# Editing a minibinder against N-acetylmuramoyl-L-alanine amidase

The target was N-acetylmuramoyl-L-alanine amidase.

Target sequence: MAGAKTWSKLGYETADEVTPGGRTIKKIILHCSATPEGEDYSIDTIDHSHKARNFSYYIDPDTKEKHYIGYHYIIKRDGTIVRCRPENVRGCHTSNHNYDSIGICYIGGCPARSVKDWNKQGKDTRTEAQKASINKLVRELKGKYGNPEVYGHRDFAAKACPSFDARTEFKNFK

Starting binder sequence: QLDYDDFEAFDSAFEELYELVKDFPEEVIDELFRKLYKKFLESDSDDIDEFEDYAEDLVKAYLNQ

In silico complex, binder last:
Amino acid sequence: MAGAKTWSKLGYETADEVTPGGRTIKKIILHCSATPEGEDYSIDTIDHSHKARNFSYYIDPDTKEKHYIGYHYIIKRDGTIVRCRPENVRGCHTSNHNYDSIGICYIGGCPARSVKDWNKQGKDTRTEAQKASINKLVRELKGKYGNPEVYGHRDFAAKACPSFDARTEFKNFK
Amino acid sequence: QLDYDDFEAFDSAFEELYELVKDFPEEVIDELFRKLYKKFLESDSDDIDEFEDYAEDLVKAYLNQ
């Protein structure tokens, strides 16, 4: 394809292997795309928009292409886990907290497009498949990195993102 | 920046732009995405329809070169 990229996927598979000499991870930070309930959002769009914002590139370990997605993982509405930025590469998702965190973004986080001012409201739109994938991924990352704490973007910025209280939800998560 | 609105206000307009230009050369996609992002940075509006209309205008202007 002239403009479309091939994206690596995990599905419901495990996170990346621990890389020797990699980053020390103290946080998992959950995000949403802030897009309408019921709609998926193109991974290619996220990549191009992050490139337009001058995010640093990384090399996709599977395709060897340059990509610019600031998150380490994106969770599609069907629960597909898309591997983005490698875990040993610093993210571009949470100001002042990228150096020691893994960023996970689910597609959603706003009411349906038919709702007045949908783009100015937060809603926890996680599908059951997304919840399952996030829980599996968080569990694996906690085991891999010595039980890092789980936060939402809202814990570090004046935002509704990820449109639910991730810190409370994952407080005693195992 | 807007609440979670700053990426969201961009998101739907960026998705519309991508759907219009995804088969264009990569450098063209990048140029049009940068123009749309610049519009968001410079605008004092949060009207999503305005940004979606601008995305369409960007494509029209490109095709008329």

All structures, and the effect of every sequence change, were predicted by computation rather than measured.

## Design 1: F33→A

The starting binder served as the first reference, the best design so far. The swap F33→A removed a ring in its second helix that lay against target T45, H48 and S49. The result was a poorer predicted binder. It could not be placed reliably on the target, probably because a methyl group filled little of the space left by the ring.

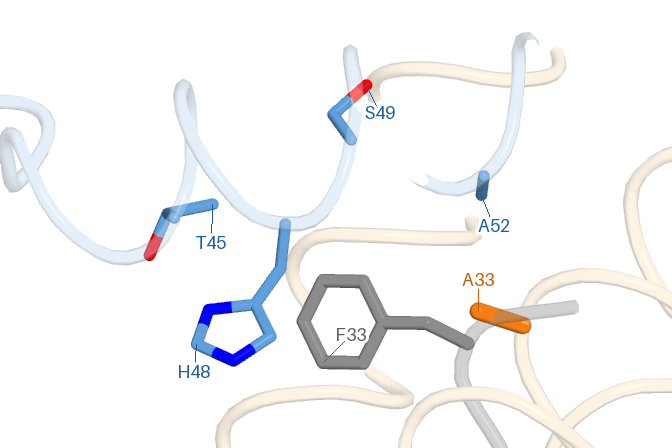
F33→A near target T45, H48, S49 and A52, with the old side chain gray, the new one orange and target residues blue. In every panel, a dashed line is a polar contact in that particular model; the text goes by what most predictions agree on, which may be fewer bonds.

## Design 2: E15→L + K22→T

Binder E15, in the first helix, touched target Y41 and T45 and hydrogen-bonded to T45 and the S42 backbone. Binder K22, in a loop, had no consistent target contact. Swapping both gave a much poorer predicted binder, with no dependable pose. Leucine's side chain cannot form hydrogen bonds, a plausible cause, although the two swaps were not separated.

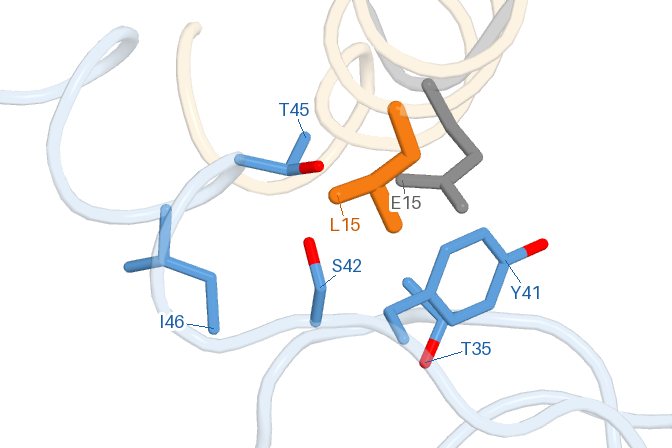
E15→L beside target Y41, S42 and T45.

## Design 3: F24→M

F24 sat in a binder loop and made no lasting contact with the target. With methionine there, the design was a much poorer predicted binder, and its placement was uncertain. Interface contacts did not explain the loss; the ring may have supported the binder's own fold.

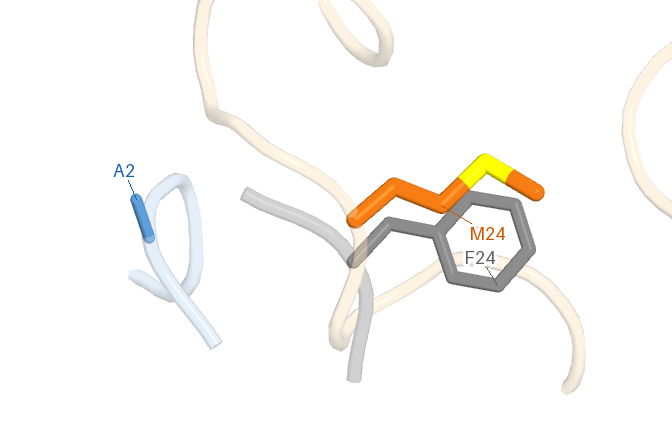
F24→M, shown with target A2.

## Design 4: F33→L

Leucine replaced the binder ring that rested on target T45, H48 and S49. This design was a poorer predicted binder than the reference. As with alanine, no reliable pose emerged, suggesting that the site needed phenylalanine's size or flat shape as well as its hydrophobicity.

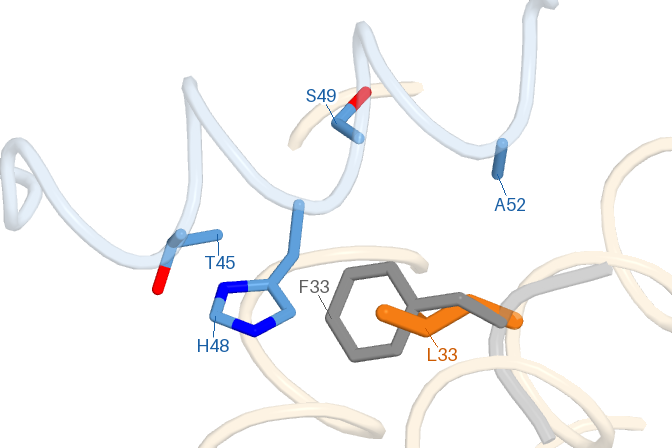
F33→L facing target T45, H48, S49 and A52.

## Design 5: E15→A

This swap removed the binder carboxylate that hydrogen-bonded to target S42 and T45. It produced a poorer predicted binder. The pose moved, and alanine kept only the contact with target Y41. Because the swap came alone, it was better evidence that position 15 needed a polar group long enough to reach those partners.

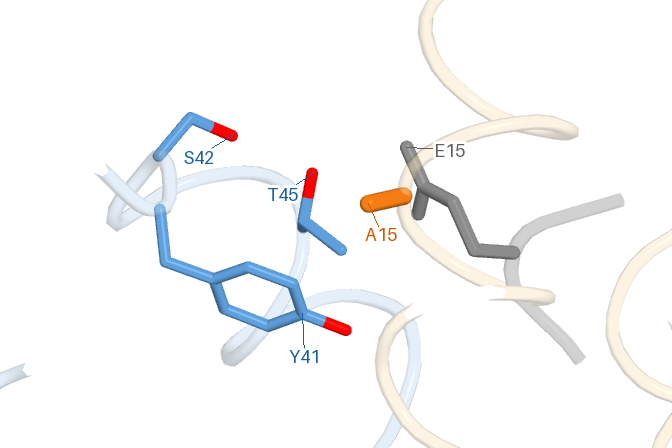
E15→A next to target Y41, S42 and T45.

## Design 6: S12→Y + F33→M

Binder S12, in the first helix, touched target W118, while binder F33 spanned target T45, H48 and S49. The pair of swaps made a poorer predicted binder. In a shifted pose, the tyrosine met target P36, Y41, R113 and W118 and hydrogen-bonded to E39. The methionine, however, reached only target H48, and binder D11 stopped packing against target Y41. The added contacts may have failed to offset those lost, but neither swap could be blamed alone.

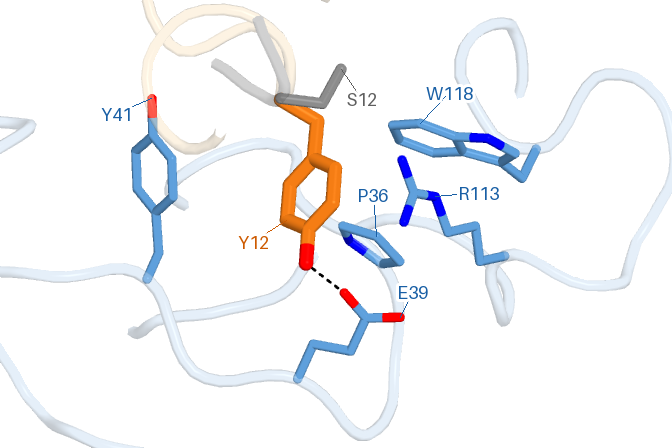
S12→Y among target P36, E39, Y41, R113 and W118.

## Design 7: E8→W + Y18→K

Binder loop residue E8 lay against target A34. Binder Y18, in the first helix, touched target D44 and H48 and hydrogen-bonded to D44. A much poorer predicted binder resulted from the two swaps, and no pose could be trusted. Losing the tyrosine's contacts, crowding the loop with tryptophan, or both could have been responsible.

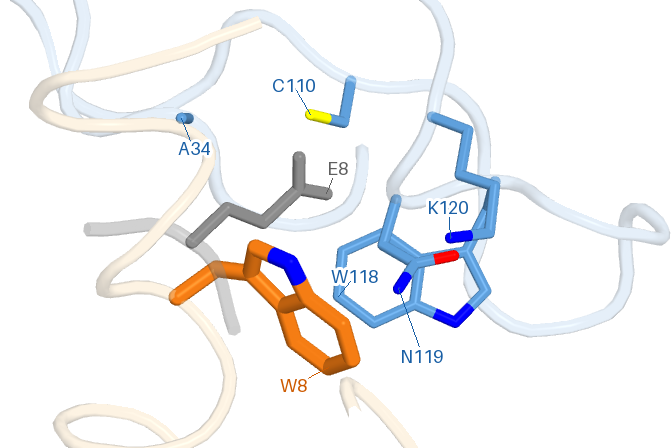
E8→W near target A34, C110, W118, N119 and K120.

## Design 8: F14→E

F14, in the binder's first helix, rested on target S49. With glutamate in its place, the design was about as good a predicted binder as the reference. The new side chain still touched target S49, added a hydrogen bond to it and formed a salt bridge with target R53. Binder D11 also paired with R53, and binder S12 hydrogen-bonded to target R113, while binder D6 lost its bridge to target K159. Polar gains apparently balanced the losses, and the swap was not kept.

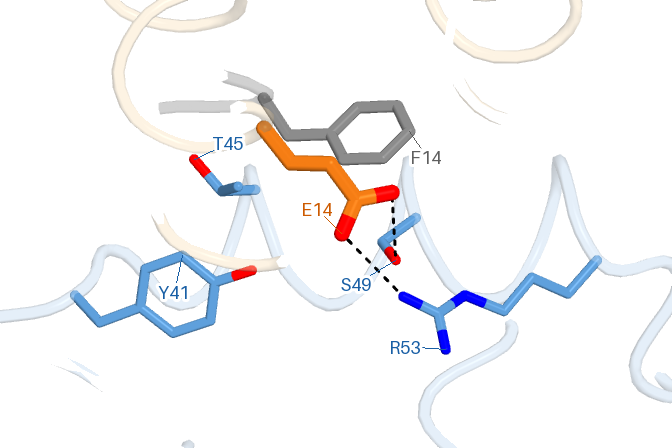
F14→E beside target Y41, T45, S49 and R53.

## Design 9: R34→H + E52→D

Binder R34, in the second helix, touched target A52 and sat near the like charge of target K51. Binder E52, in the third helix, formed a salt bridge with target R113. Shortening both gave a poorer predicted binder. The histidine only grazed A52, and the aspartate scarcely reached R113. Lost reach at either site may have outweighed any relief of charge repulsion.

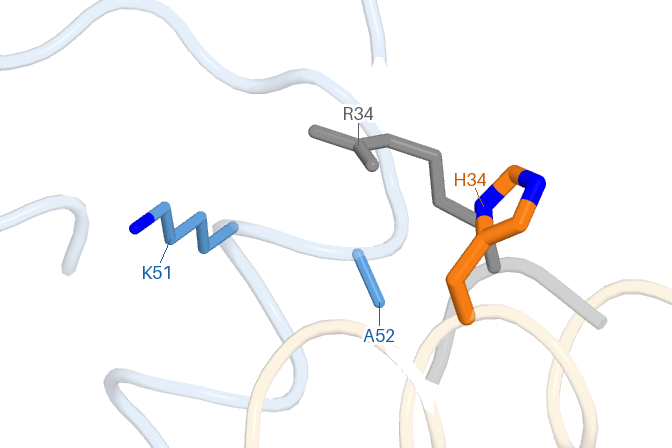
R34→H with target K51 and A52.

## Design 10: D5→A + E15→Q

Binder loop residue D5 had no regular target partner, whereas binder E15 hydrogen-bonded to target T45 and the S42 backbone. This design was a better predicted binder and became the reference, carrying both swaps forward.

Glutamine preserved glutamate's contacts and added a hydrogen bond to the side chain of target S42. The pose shifted, bringing binder A9 against target N119 and binder D11 into a salt bridge with target R53. An amide can donate as well as accept hydrogen bonds, and its neutrality may have suited a patch near target D40 and D44. A contribution from D5→A could not be excluded.

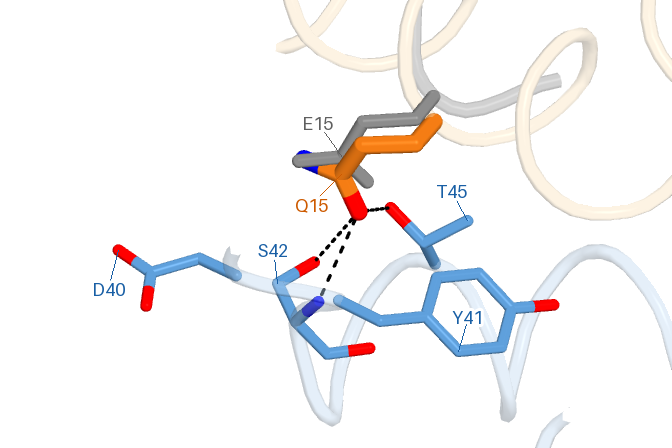
E15→Q alongside target D40, Y41, S42 and T45.

## Design 11: D11→N

In the new reference, D11 of the binder's first helix lay against target Y41 and paired with target R53. Asparagine made the design a much better predicted binder, and it became the reference in turn.

As the pose adjusted, binder N11 hydrogen-bonded to target Y41 and the backbone of target S33, still resting on the Y41 ring. The salt bridge disappeared, as did contacts from binder A9 and D46 to target N119. The likely advantage was the amide's ability to donate a hydrogen bond to a backbone carbonyl, which a charged aspartate side chain cannot do.

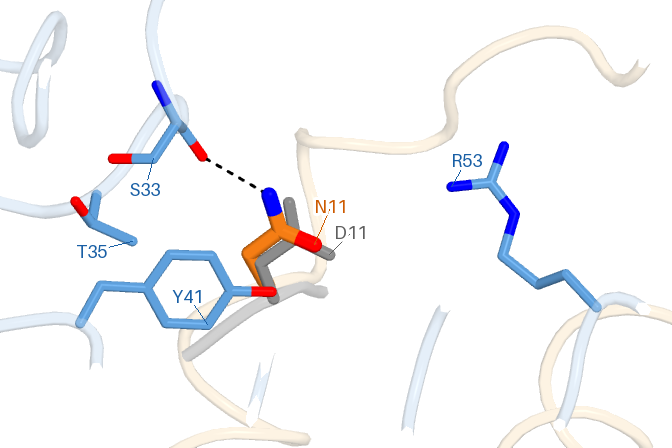
D11→N among target S33, T35, Y41 and R53.

## Design 12: E8→A + S12→M

Binder E8 now formed a salt bridge with target K159, and binder S12 still touched target W118. Replacing both yielded a poorer predicted binder. In an altered pose, the alanine met target W118 and N119, the methionine met target T35 and P36, and binder D46 no longer packed against target K120. The missing salt bridge was a plausible cost, though this comparison could not separate the swaps.

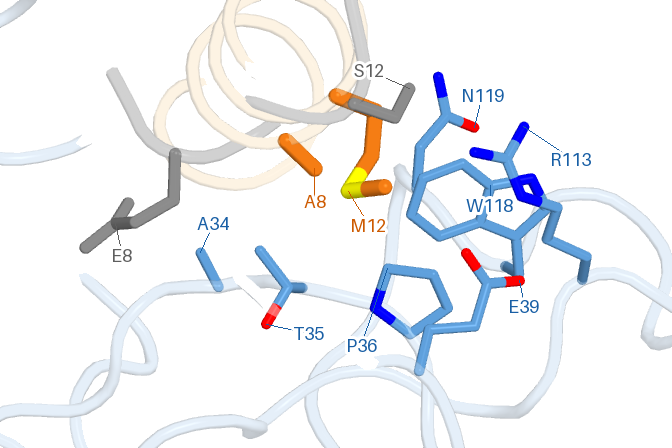
E8→A + S12→M near target T35, P36, W118 and N119, with the old binder laid onto the new pose.

## Design 13: D30→W

D30, in the binder's second helix, hydrogen-bonded to target H48 and formed a salt bridge with target K51. The tryptophan version was a poorer predicted binder. It touched K51 but made neither polar interaction. Binder E26 gained contact with H48, while binder F40 and L41 left target K5 and W7. A small acid probably complemented this histidine and lysine better than a bulky ring did.

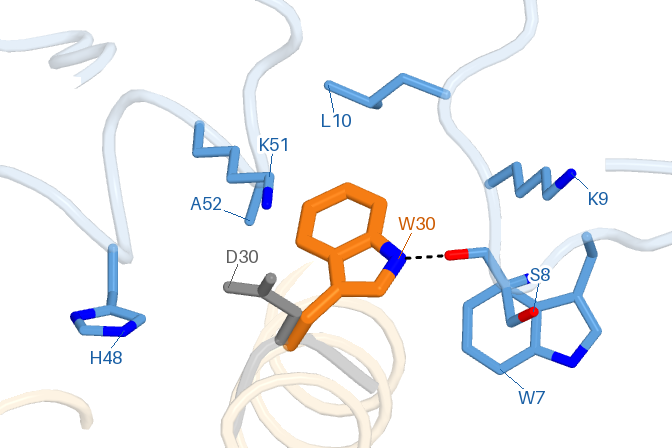
D30→W near target W7, H48, K51 and A52.

## Design 14: F14→Q + L41→F

Binder F14 touched target S49, and binder L41, in the second helix, leaned on target W7. Together the swaps gave a poorer predicted binder. Glutamine kept the S49 contact and added a hydrogen bond, but the new phenylalanine found no stable partner. The pose moved, costing binder F40 its contacts with target K5 and binder D46 its packing on target K120. The earlier tolerance of glutamate at position 14 pointed tentatively to L41→F as the cause.

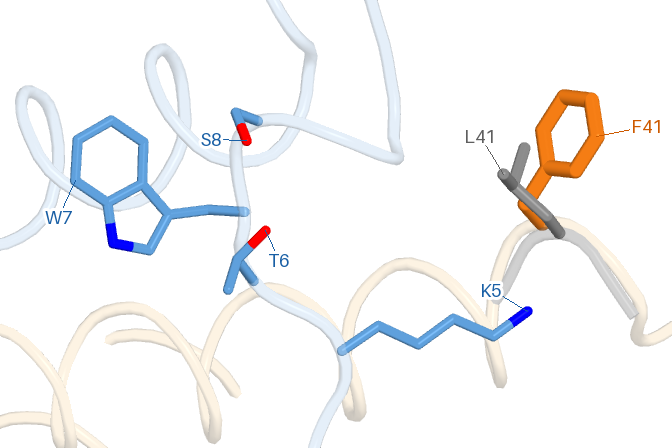
L41→F beside target K5, T6, W7 and S8.

## Design 15: S12→M

Here binder S12, which touched target W118, was swapped alone. The design was neither a better nor a poorer predicted binder, so the reference stood. Methionine reached target T35 and P36 as well as W118, and binder D6 met target K159, but binder F40 and L41 lost target K5 and W7. This suggested that the decline in design 12 came from E8→A, alone or in combination with the methionine.

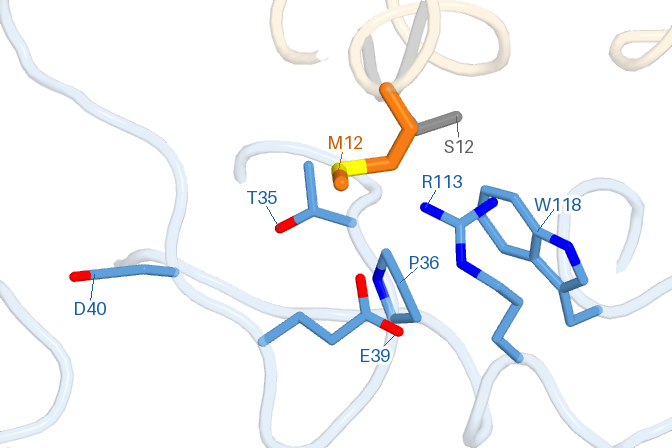
S12→M among target T35, P36, R113 and W118.

## Design 16: I48→V

I48, in the binder's third helix, sat against target W118 and N119. Trimming it by one carbon gave a comparable predicted binder, which was not adopted. Valine kept both contacts, probably explaining the tolerance, although binder F40 lost its backbone hydrogen bond to target K5 and binder L41 left target W7.

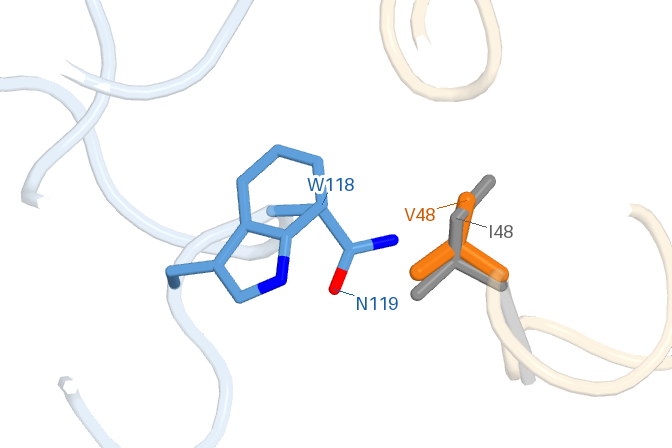
I48→V against target W118 and N119.

## Design 17: I48→A

This swap cut the binder side chain facing target W118 and N119 down to a methyl group. As a predicted binder, the design roughly matched the reference, which stayed in place. Alanine still touched both residues. Binder D46 gained a backbone hydrogen bond to target N119, and binder F40 lost its packing against target K5. Isoleucine's bulk seemed dispensable here.

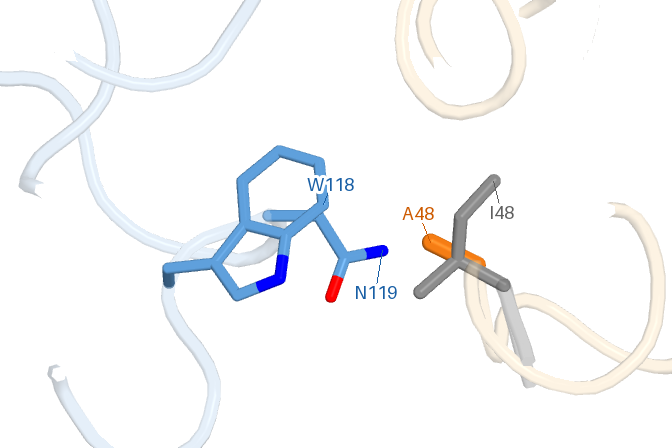
I48→A facing target W118 and N119.

## Design 18: F33→Y + I48→L

Binder F33 covered target T45, H48 and S49, and binder I48 touched target W118 and N119. The double swap was a much poorer predicted binder. Leucine retained both contacts, whereas tyrosine lost T45. Elsewhere, binder Y18 met target S42, and binder D46 lost its packing on target K120. Since position 48 had tolerated smaller residues, the added hydroxyl at position 33 was the likelier cause, though leucine's different branching could also have mattered.

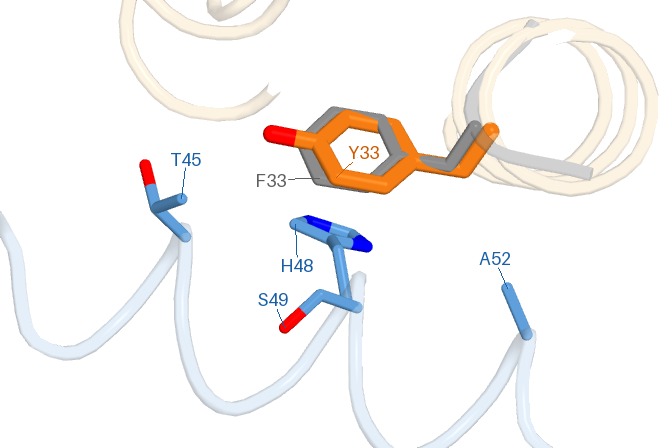
F33→Y beside target T45, H48, S49 and A52.

## The final design and what the target favored

The best overall was design 11, which carried D5→A + D11→N + E15→Q. It was a much better predicted binder than the start, and its interface was modelled with confidence.

Final binder sequence: QLDYADFEAFNSAFQELYELVKDFPEEVIDELFRKLYKKFLESDSDDIDEFEDYAEDLVKAYLNQ

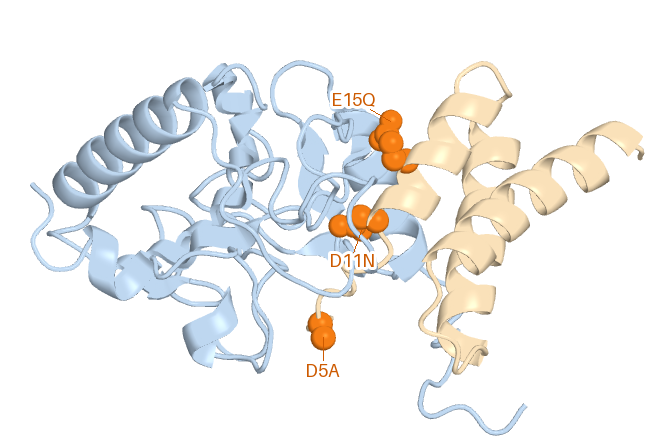
The whole final complex, with the target pale blue, the binder pale orange and side chains that differ from the start as orange spheres.

The predictions favored neutral amides on the binder's first helix: asparagine at position 11, hydrogen-bonding to target S33 and Y41, and glutamine at 15, hydrogen-bonding to target S42 and T45. Only the asparagine's benefit was isolated. On the second helix they favored phenylalanine at 33, across target T45, H48 and S49, and aspartate at 30, beside target H48 and K51. Paired swaps gave weaker support for keeping binder E8 and E52 opposite target K159 and R113, along with binder Y18, R34 and L41.

The predictions disfavored nonpolar residues at binder position 15, tryptophan at 30, every tested replacement of F33, and methionine in place of F24, even though that ring had no steady target contact. Binder positions 12, 14 and 48 tolerated the single swaps tried, but extra contacts there brought no predicted gain.